Client: The target is RacP protein from Streptomyces: MARKRSPAAERHAELIQIALLEAAPSGLPFKRLMGACELSQYQTRSGLTALRDLAAQKGWPPLLWTRERGYHFCASEIELEEWERAWVSEKLTQFKRMITGTLAPHLALFPRSRWANYLNTQIEAVKATLEMAASQSG

My starting binder is this nanobody: ELQLVESGGGLVQAGGSLTVSCAASGFRLKGYIMGWSRQAPGKERELVAYILLPTFSKYEDTVKGRFTISRDNAKNTLYLQMNSLKPEDTAMYYCARLYGFSLNPEYWGQGTQVTVSG

Modelled complex:
């Protein structure tokens, strides 16, 4: 269930937006963003979530985080594609860990589990689809 | 004290070009969404362009491709380059600092008149 956005989160999103515009074309790491906005860790995370959604609604460049630049609005197609490919790769790793760490042991203990067999089929299908996407070259 | 002072308006023939400027004082343009609004006689003020990043600006459809918003952070000055001007572009042009996701104007100046003769 999607979490209801608080009015405070929207106000924190506006502070973060101002700080990111001030820093552009550079970005800000999370800790520097907290300091610049005088927000707590929770307020900053909540504000970033709200900012990502509100900026998308306005059709602004996506809000990204990268190790090299921290948080920033990104209008570079090359950087967007790199971020999206990295996201797919991370999700594939998460699916593999879920399968090997949970589903496979579950099925070893309870081979006839209807739920575990069903879920494994569904998760493998999603993983296969993402593997096809990950194999696309630019 | 926060001030926005528009200048550069004037009379220009249809098809001509004009650049209007907005000098800001009391704050740095870089940290804010800045825009140009215009108000023609008998009409409501409308946002025609705004700049979020040096590489990202948005335009009202009727001016897209003809107008270019830009800023010079060193001079703390906002610009609107207007090309291929039409009589319907005749208006008072206001520089504005915009706030929030509704792009509400927080501050604007007294405006600069642009008149396009046909």
């Amino acid at each position: 269930m999607a979490r209801k956005r608080s009015p405070a989160a929207e106000r924190h999103a506006e502070l973060i937006q101002i700080a990111l515009l001030e820093a552009a074309p550079s970005g800000l790491p999370f800790k520097r963003l907290m300091g610049a906005c005088e927000l707590s860790q929770y307020q900053t995370r909540s504000g970033l979530t709200a900012l990502r959604d509100l900026a998308a609604q306005k059709g602004w460049p996506p809000l990204l985080w990268t190790r090299e630049r921290g948080y920033h609005f990104c209008a570079s197609e090359i950087e967007l594609e790199e971020w999206e490919r990295a996201w797919v790769s991370e999700k594939l790793t998460q699916f593999k860990r879920m399968i090997t760490g949970t589903l496979a042991p579950h099925l070893a203990l309870f081979p006839r589990s209807r739920w575990a067999n069903y879920l494994n089929t569904q998760i493998e299908a999603v993983k296969a689809t993402l593997e096809m996407a990950a194999s696309q070259s630019g | 004290e926060l001030q926005l002072v528009e200048s550069g308006g004037g009379l220009v023939q249809a098809g001509g070009s004009l650049t209007v400027s907005c000098a800001a004082s009391g704050f740095r343009l870089k940290g804010y969404i800045m825009g140009w609004s215009r108000q023609a006689p008998g009409k409501e003020r409308e946002l025609v362009a705004y700049i979020l990043l040096p590489t990202f600006s948005k335009y009202e459809d009727t001016v897209k491709g003809r107008f270019t918003i830009s800023r010079d952070n060193a001079k703390n000055t906002l610009y609107l380059q207007m090309n291929s001007l039409k009589p319907e572009d005749t208006a008072m042009y206001y520089c504005a600092r915009l706030y929030g996701f509704s792009l509400n104007p927080e501050y604007w100046g007294q405006g600069t008149q642009v008149t396009v003769s046909g």

Where does it sit?

Consultant: On a helical surface that includes target Glu14, Ile18, Leu21, Glu22 and Lys58, and on loops carrying target Trp60, Pro61, Cys74 and Ala75. Numbering is sequential along each chain, with no antibody scheme. The structures and binding effects are a prediction model's presumably sensible guesses, and none is measured. Each step swaps binder residues in the parent sequence, meaning the best design so far.

Client: CDR1 Lys30 lies against target Glu22 and hydrogen-bonds to the backbone there and at Ala24, while CDR3 Ser102 grazes target Lys58. Should Lys30 to Pro with Ser102 to Trp be considered a gain-of-binding variant?

Consultant: No, it is predicted to lose binding, and it has no reliable placement on the target. Proline cannot donate lysine's hydrogen bonds and tryptophan adds bulk, so either swap could be responsible.

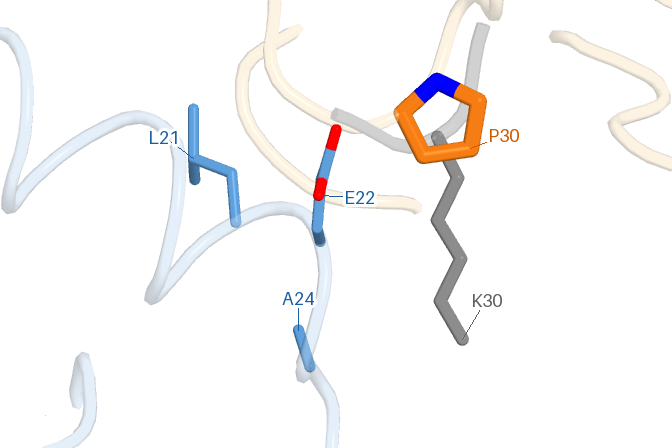
Lys30 to Pro near target Leu21, Glu22 and Ala24, with the old side chain gray, the new one orange and target residues blue. Throughout, dashed lines are the polar contacts of just the one model drawn; the text counts only contacts that most of the models share.

Client: CDR3 Tyr99 rests on target Glu14 and hydrogen-bonds to it. Tell me whether Tyr99 to Asp leaves binding better or worse.

Consultant: Better, by prediction, so Asp99 joins the parent sequence. The contacts don't explain this: binder Asp99 and Glu106 now sit near the similarly charged target Glu14. Binder Phe101 also gains target Glu10 while leaving Leu51 and Trp60.

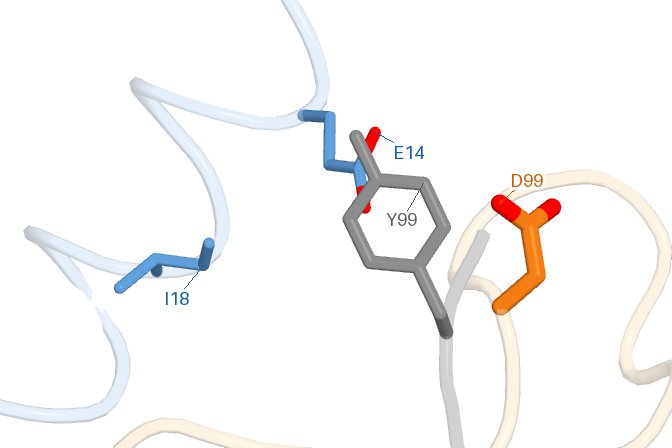
Tyr99 to Asp near target Glu14 and Ile18.

Client: CDR3 Phe101 touches target Glu10, Ala13 and Leu54, and its backbone hydrogen-bonds to target Lys58. Does Phe101 to Val reduce affinity?

Consultant: No, it raises predicted affinity, and Val101 is carried forward. Valine keeps those contacts except Ala13, which suggests that a large ring is unnecessary here.

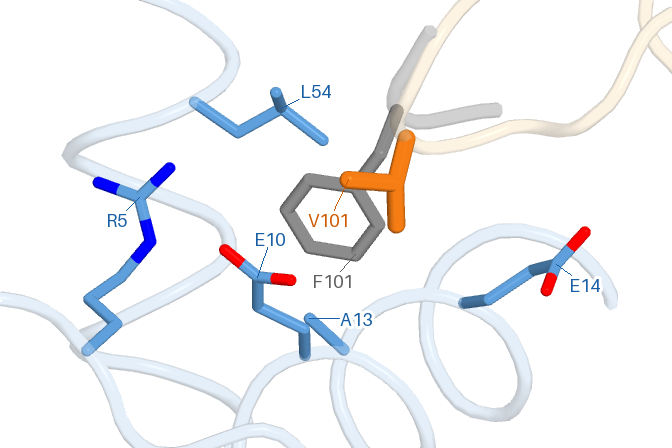
Phe101 to Val near target Glu10, Ala13 and Leu54.

Client: CDR2 Tyr50 hydrogen-bonds to target Trp60. Should Tyr50 to Gln count as a gain?

Consultant: No, it loses a great deal of predicted binding. Glutamine makes no lasting target contact, probably because it is too short and flexible to hold a polar group where tyrosine does.

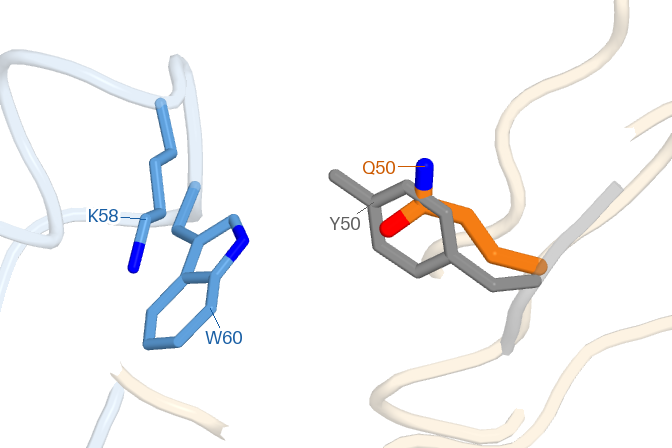
Tyr50 to Gln near target Lys58 and Trp60.

Client: CDR1 Tyr32 leans on target Ile18. Is binding better or worse with Tyr32 to Phe?

Consultant: Neither; modelled binding looks about equal, so Tyr32 stays. Phenylalanine meets the same isoleucine, apparently without needing the hydroxyl.

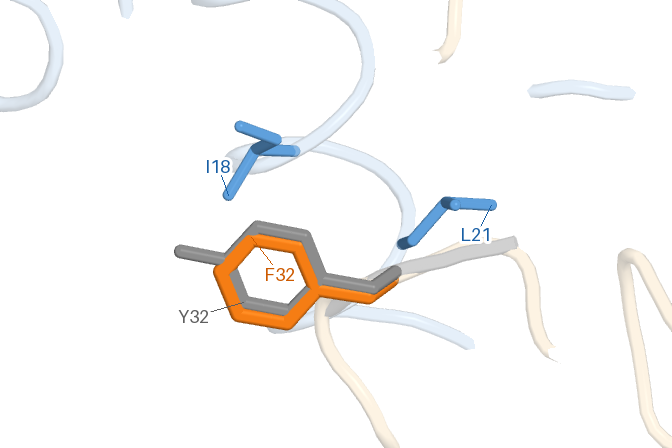
Tyr32 to Phe near target Ile18 and Leu21.

Client: In CDR2, Leu52 nestles against target Leu21 and Trp60, and Thr55 just reaches target Ala75. Does Leu52 to Pro with Thr55 to Ala reduce affinity?

Consultant: Yes, predicted affinity falls sharply, and no dependable binding arrangement emerges. Proline may remove hydrophobic contact and distort the loop, but this step cannot separate the swaps.

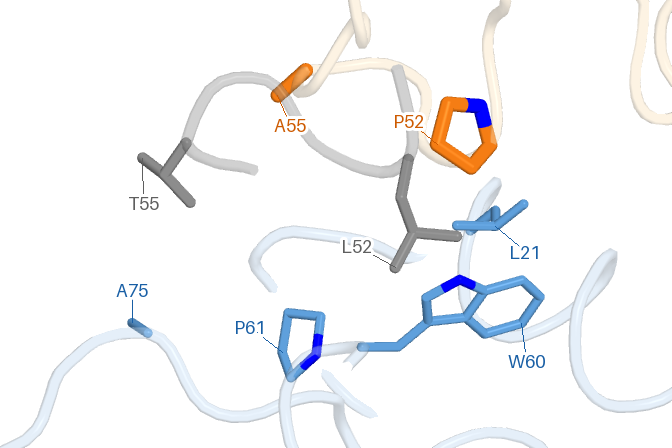
Leu52 to Pro and Thr55 to Ala near target Leu21, Trp60, Pro61 and Ala75.

Client: Binder Tyr32 touches target Ile18, and binder Ser102 skims target Lys58. Is Tyr32 to Phe with Ser102 to Arg a gain-of-binding variant?

Consultant: No, the predicted effect is neutral, and neither is kept. Phe32 retains its contact, and Arg102 forms a salt bridge with target Glu10. The cost of pulling those charges from water may offset their attraction.

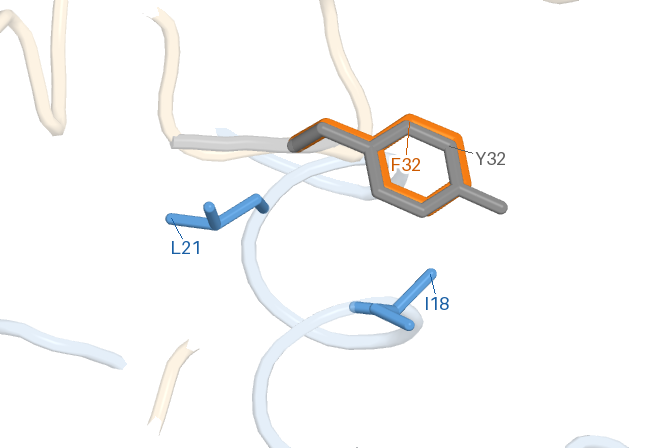
Tyr32 to Phe beside target Ile18 and Leu21.

Client: CDR2 Phe56 lies against target Trp60 and Pro61. Tell me whether Phe56 to His binds better or worse than the parent sequence.

Consultant: Far worse, in the prediction, with no trustworthy placement of the binder. That nonpolar patch probably suits phenylalanine better than a smaller, more polar ring.

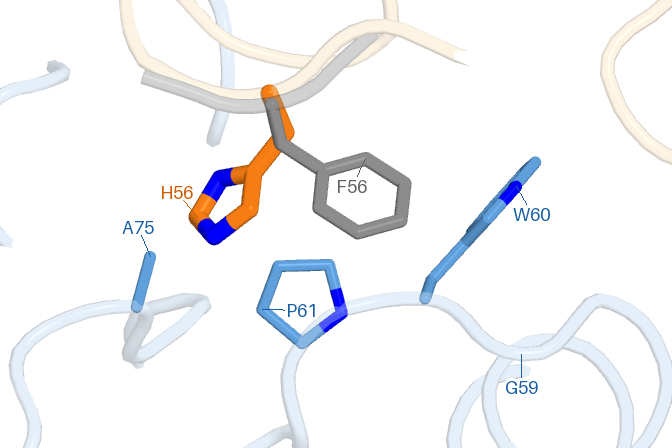
Phe56 to His, laid onto the earlier design's pose, near target Gly59, Trp60 and Pro61.

Client: CDR2 Leu53 contacts target Leu21. Does Leu53 to Gly reduce affinity?

Consultant: No, computed affinity is about unchanged, and Leu53 stays. Glycine hardly reaches Leu21, and hydrogen bonds to target Lys58 are lost. New contacts may compensate: binder Pro54, Phe56 and Gly100 meet target Ala24, Gly59 and Gln17, respectively.

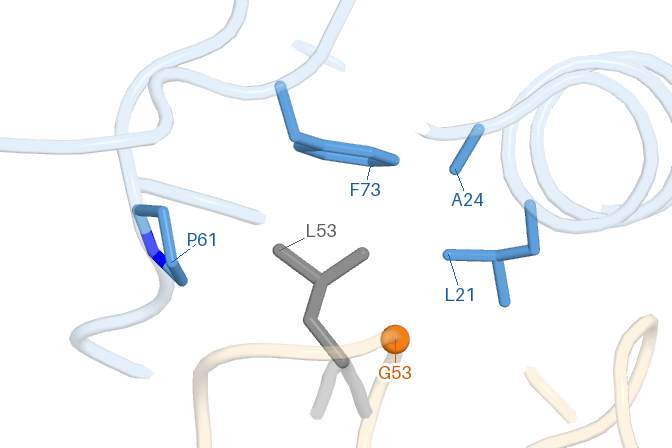
Leu53 to Gly near target Leu21, Ala24, Pro61 and Phe73.

Client: CDR1 Leu29 has no persistent target contact, and CDR2 Thr55 only brushes target Ala75. Should Leu29 to Phe with Thr55 to Tyr be considered a gain?

Consultant: Yes, it gains predicted binding, and both enter the parent sequence. Tyr55 covers target Cys74 and Ala75 and hydrogen-bonds to the Cys74 backbone, while Phe29 still finds no regular partner. Nearby, binder Arg28 picks up target Glu22 and binder Leu53 picks up target Phe73, though binder Val101 loses its backbone hydrogen bond. Tyrosine's reach is a plausible explanation, but neither swap is tested alone.

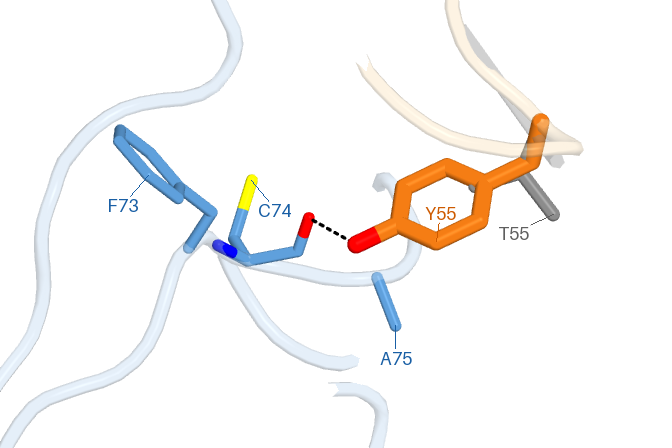
Thr55 to Tyr near target Phe73, Cys74 and Ala75.

Client: With binder Tyr55 now on target Cys74 and Ala75, is binding better or worse after Tyr55 to Trp?

Consultant: Neither; it is predicted to be about equal, so Tyr55 remains. Tryptophan also hydrogen-bonds to the target's Cys74 backbone, and touches its Pro25 and Ala75. Either aromatic donor seems to serve.

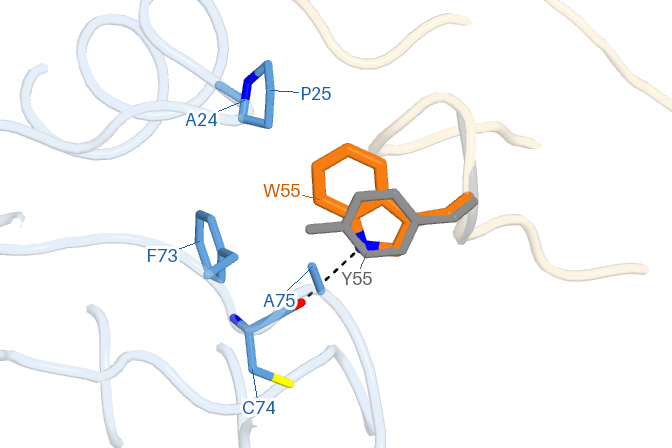
Tyr55 to Trp near target Pro25, Cys74 and Ala75.

Client: CDR1 Gly31 lightly contacts target Ile18, Leu21 and Glu22. Does Gly31 to Tyr reduce affinity?

Consultant: Yes, it greatly reduces expected affinity. Tyrosine presses on target Ile18 and Glu22 and hydrogen-bonds to the latter, but binder Arg28 and Lys30 lose their hold on that glutamate. The ring probably crowds them away.

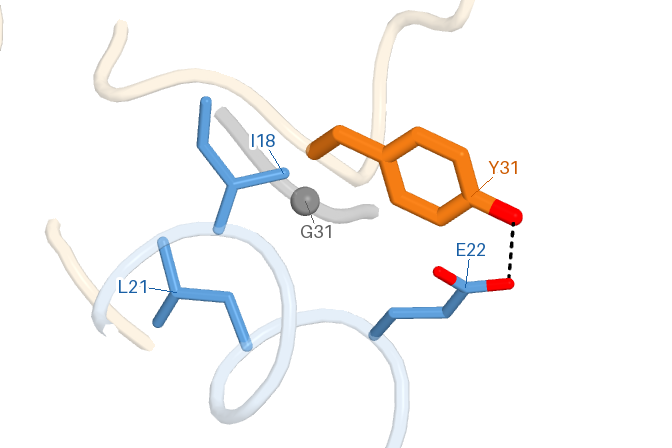
Gly31 to Tyr near target Ile18, Leu21 and Glu22.

Client: Binder Tyr32 sits on target Ile18, and binder Tyr50 hydrogen-bonds to target Trp60. Should Tyr32 to Phe with Tyr50 to Phe count as a gain?

Consultant: No, it loses binding in the model. Phe32 keeps its contact, but Phe50 scarcely reaches Trp60 and lacks the hydrogen bond. Since Tyr32 to Phe alone is neutral in an earlier parent sequence, the missing Tyr50 hydroxyl is the likelier cause.

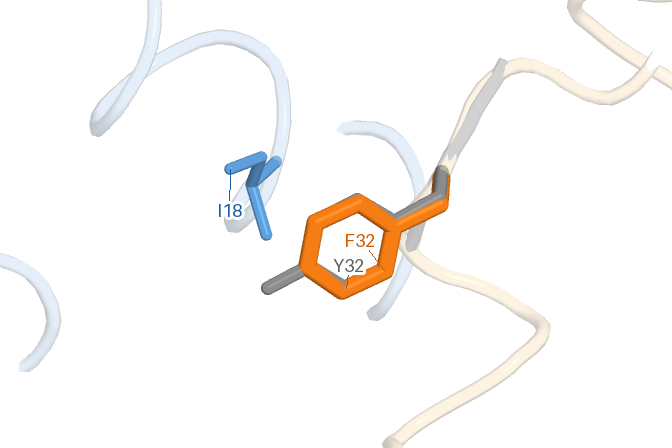
Tyr32 to Phe beside target Ile18.

Client: The binder's own Lys58, in CDR2, hydrogen-bonds to the backbone of target Lys58, a residue that CDR3 Leu103 also touches. Tell me whether Lys58 to Asp with Leu103 to Ile leaves binding better or worse.

Consultant: Neither; computed binding is similar, and the parent sequence stands. Asp58 loses contact, while Ile103 touches target Lys58 and Trp60, and binder Phe56 adds target Gly59. These changes may cancel, or each may matter little.

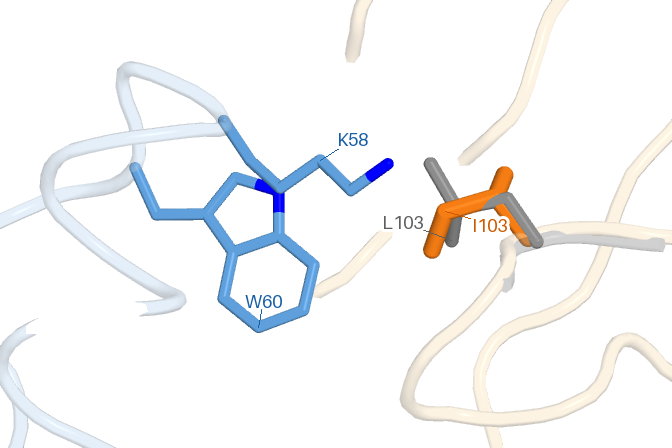
Leu103 to Ile near target Lys58 and Trp60.

Client: Binder Leu52 rests against target Leu21 and Trp60. Does Leu52 to Ile reduce affinity?

Consultant: No, it leaves predicted affinity about as is, and Leu52 stays. Isoleucine keeps both partners, so hydrophobic bulk may matter more than exact branching.

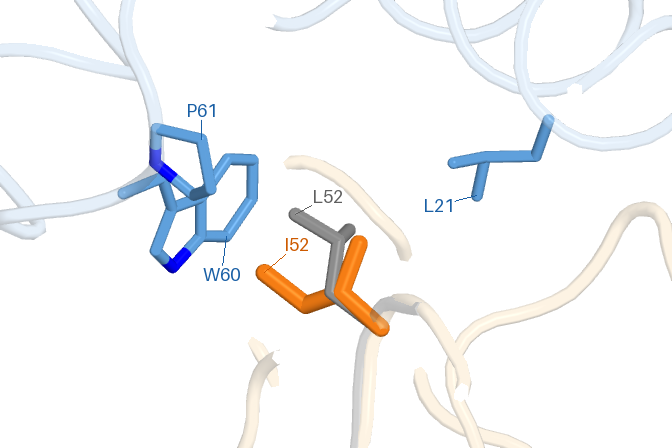
Leu52 to Ile near target Leu21, Trp60 and Pro61.

Client: Binder Phe56 covers target Trp60 and Pro61, and binder Asp99 lies near target Glu14. Is Phe56 to His with Asp99 to Tyr a gain-of-binding variant?

Consultant: No, the predicted loss is large. His56 keeps both partners and hydrogen-bonds to the target's Gly59 backbone, and Tyr99 rests on Glu14, yet CDR2 loses contacts with target Lys58, Phe73 and Cys74. Earlier steps favor both Phe56 and Asp99 over these alternatives, so both swaps may contribute.

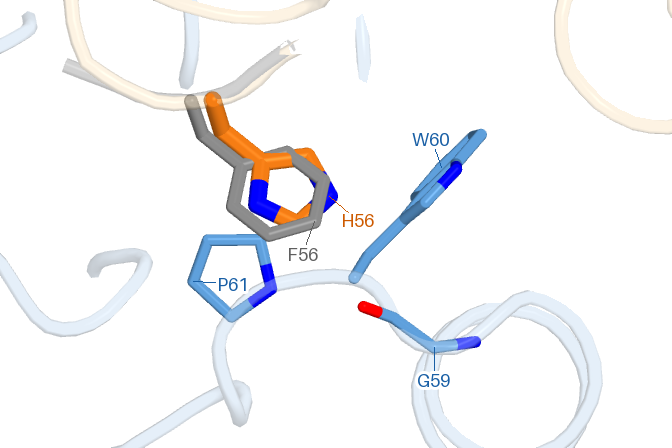
Phe56 to His near target Gly59, Trp60 and Pro61.

Client: Binder Gly31 only grazes target Ile18, Leu21 and Glu22. Is binding better or worse with Gly31 to Ala?

Consultant: Neither; modelled binding is about level, so Gly31 remains. Alanine settles against target Glu22 as binder Arg28 loses its packing there. A methyl group seems to fit where a ring is too much.

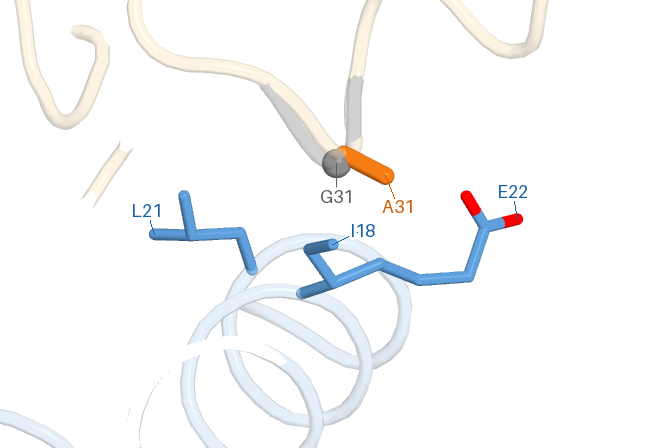
Gly31 to Ala near target Ile18, Leu21 and Glu22.

Client: Binder Val101 now touches target Glu10. Does Val101 to Trp reduce affinity?

Consultant: No, expected affinity is about the same, and Val101 stays. Tryptophan spreads across target Arg5, Glu10, Ala13, Ala50 and Leu54, so there seems to be room for bulk but little reward for it.

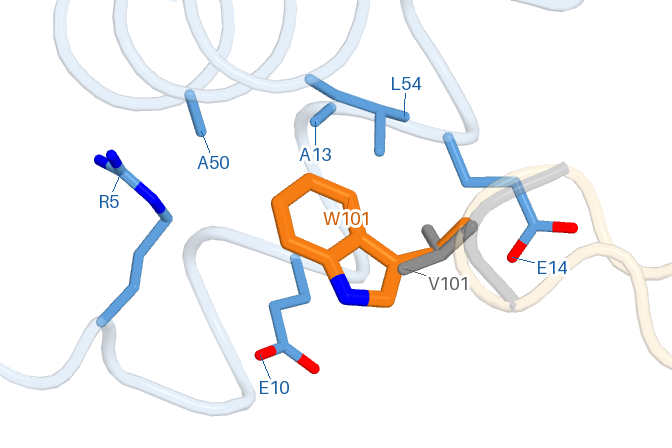
Val101 to Trp near target Arg5, Glu10, Ala13, Ala50 and Leu54.

Client: Which design comes out best overall?

Consultant: The one carrying Leu29 to Phe, Thr55 to Tyr, Tyr99 to Asp and Phe101 to Val: ELQLVESGGGLVQAGGSLTVSCAASGFRFKGYIMGWSRQAPGKERELVAYILLPYFSKYEDTVKGRFTISRDNAKNTLYLQMNSLKPEDTAMYYCARLDGVSLNPEYWGQGTQVTVSG

It is predicted to bind far better than the start, with moderate confidence in its interface.

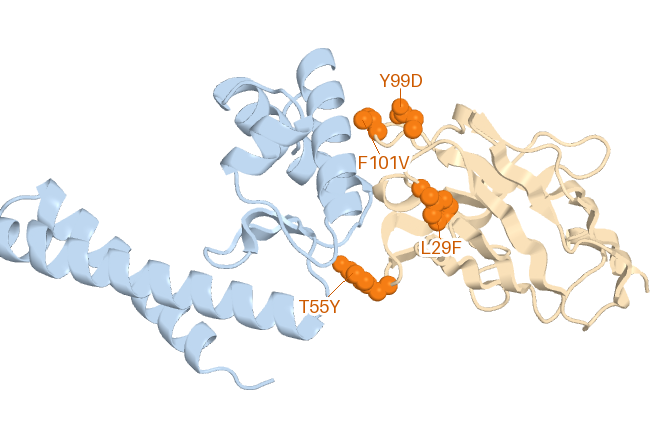
The whole final complex, with the target pale blue, the binder pale orange and side chains that differ from the start as orange spheres.

Client: What does this target want from a binder?

Consultant: The predictions favor a largely hydrophobic CDR2 around target Leu21, Trp60 and Pro61. On the binder, that means Tyr50 with its hydroxyl, leucine or isoleucine at 52, and Phe56. They also favor tyrosine or tryptophan at 55, reaching the target's Cys74 backbone, though both appear only alongside binder Phe29.

In CDR1, they favor glycine or alanine at 31, leaving Lys30 free to reach target Glu22, and an aromatic ring at 32 against target Ile18. In CDR3, they prefer aspartate to tyrosine at 99, despite the nearby negative charge, and valine suffices at 101.

They disfavor tyrosine at binder position 31, glutamine and probably phenylalanine at 50, and histidine at 56. Prolines at 30 and 52 are suspect, although each appears only with another swap. Extra contacts from binder positions 101 and 102 bring no clear predicted gain.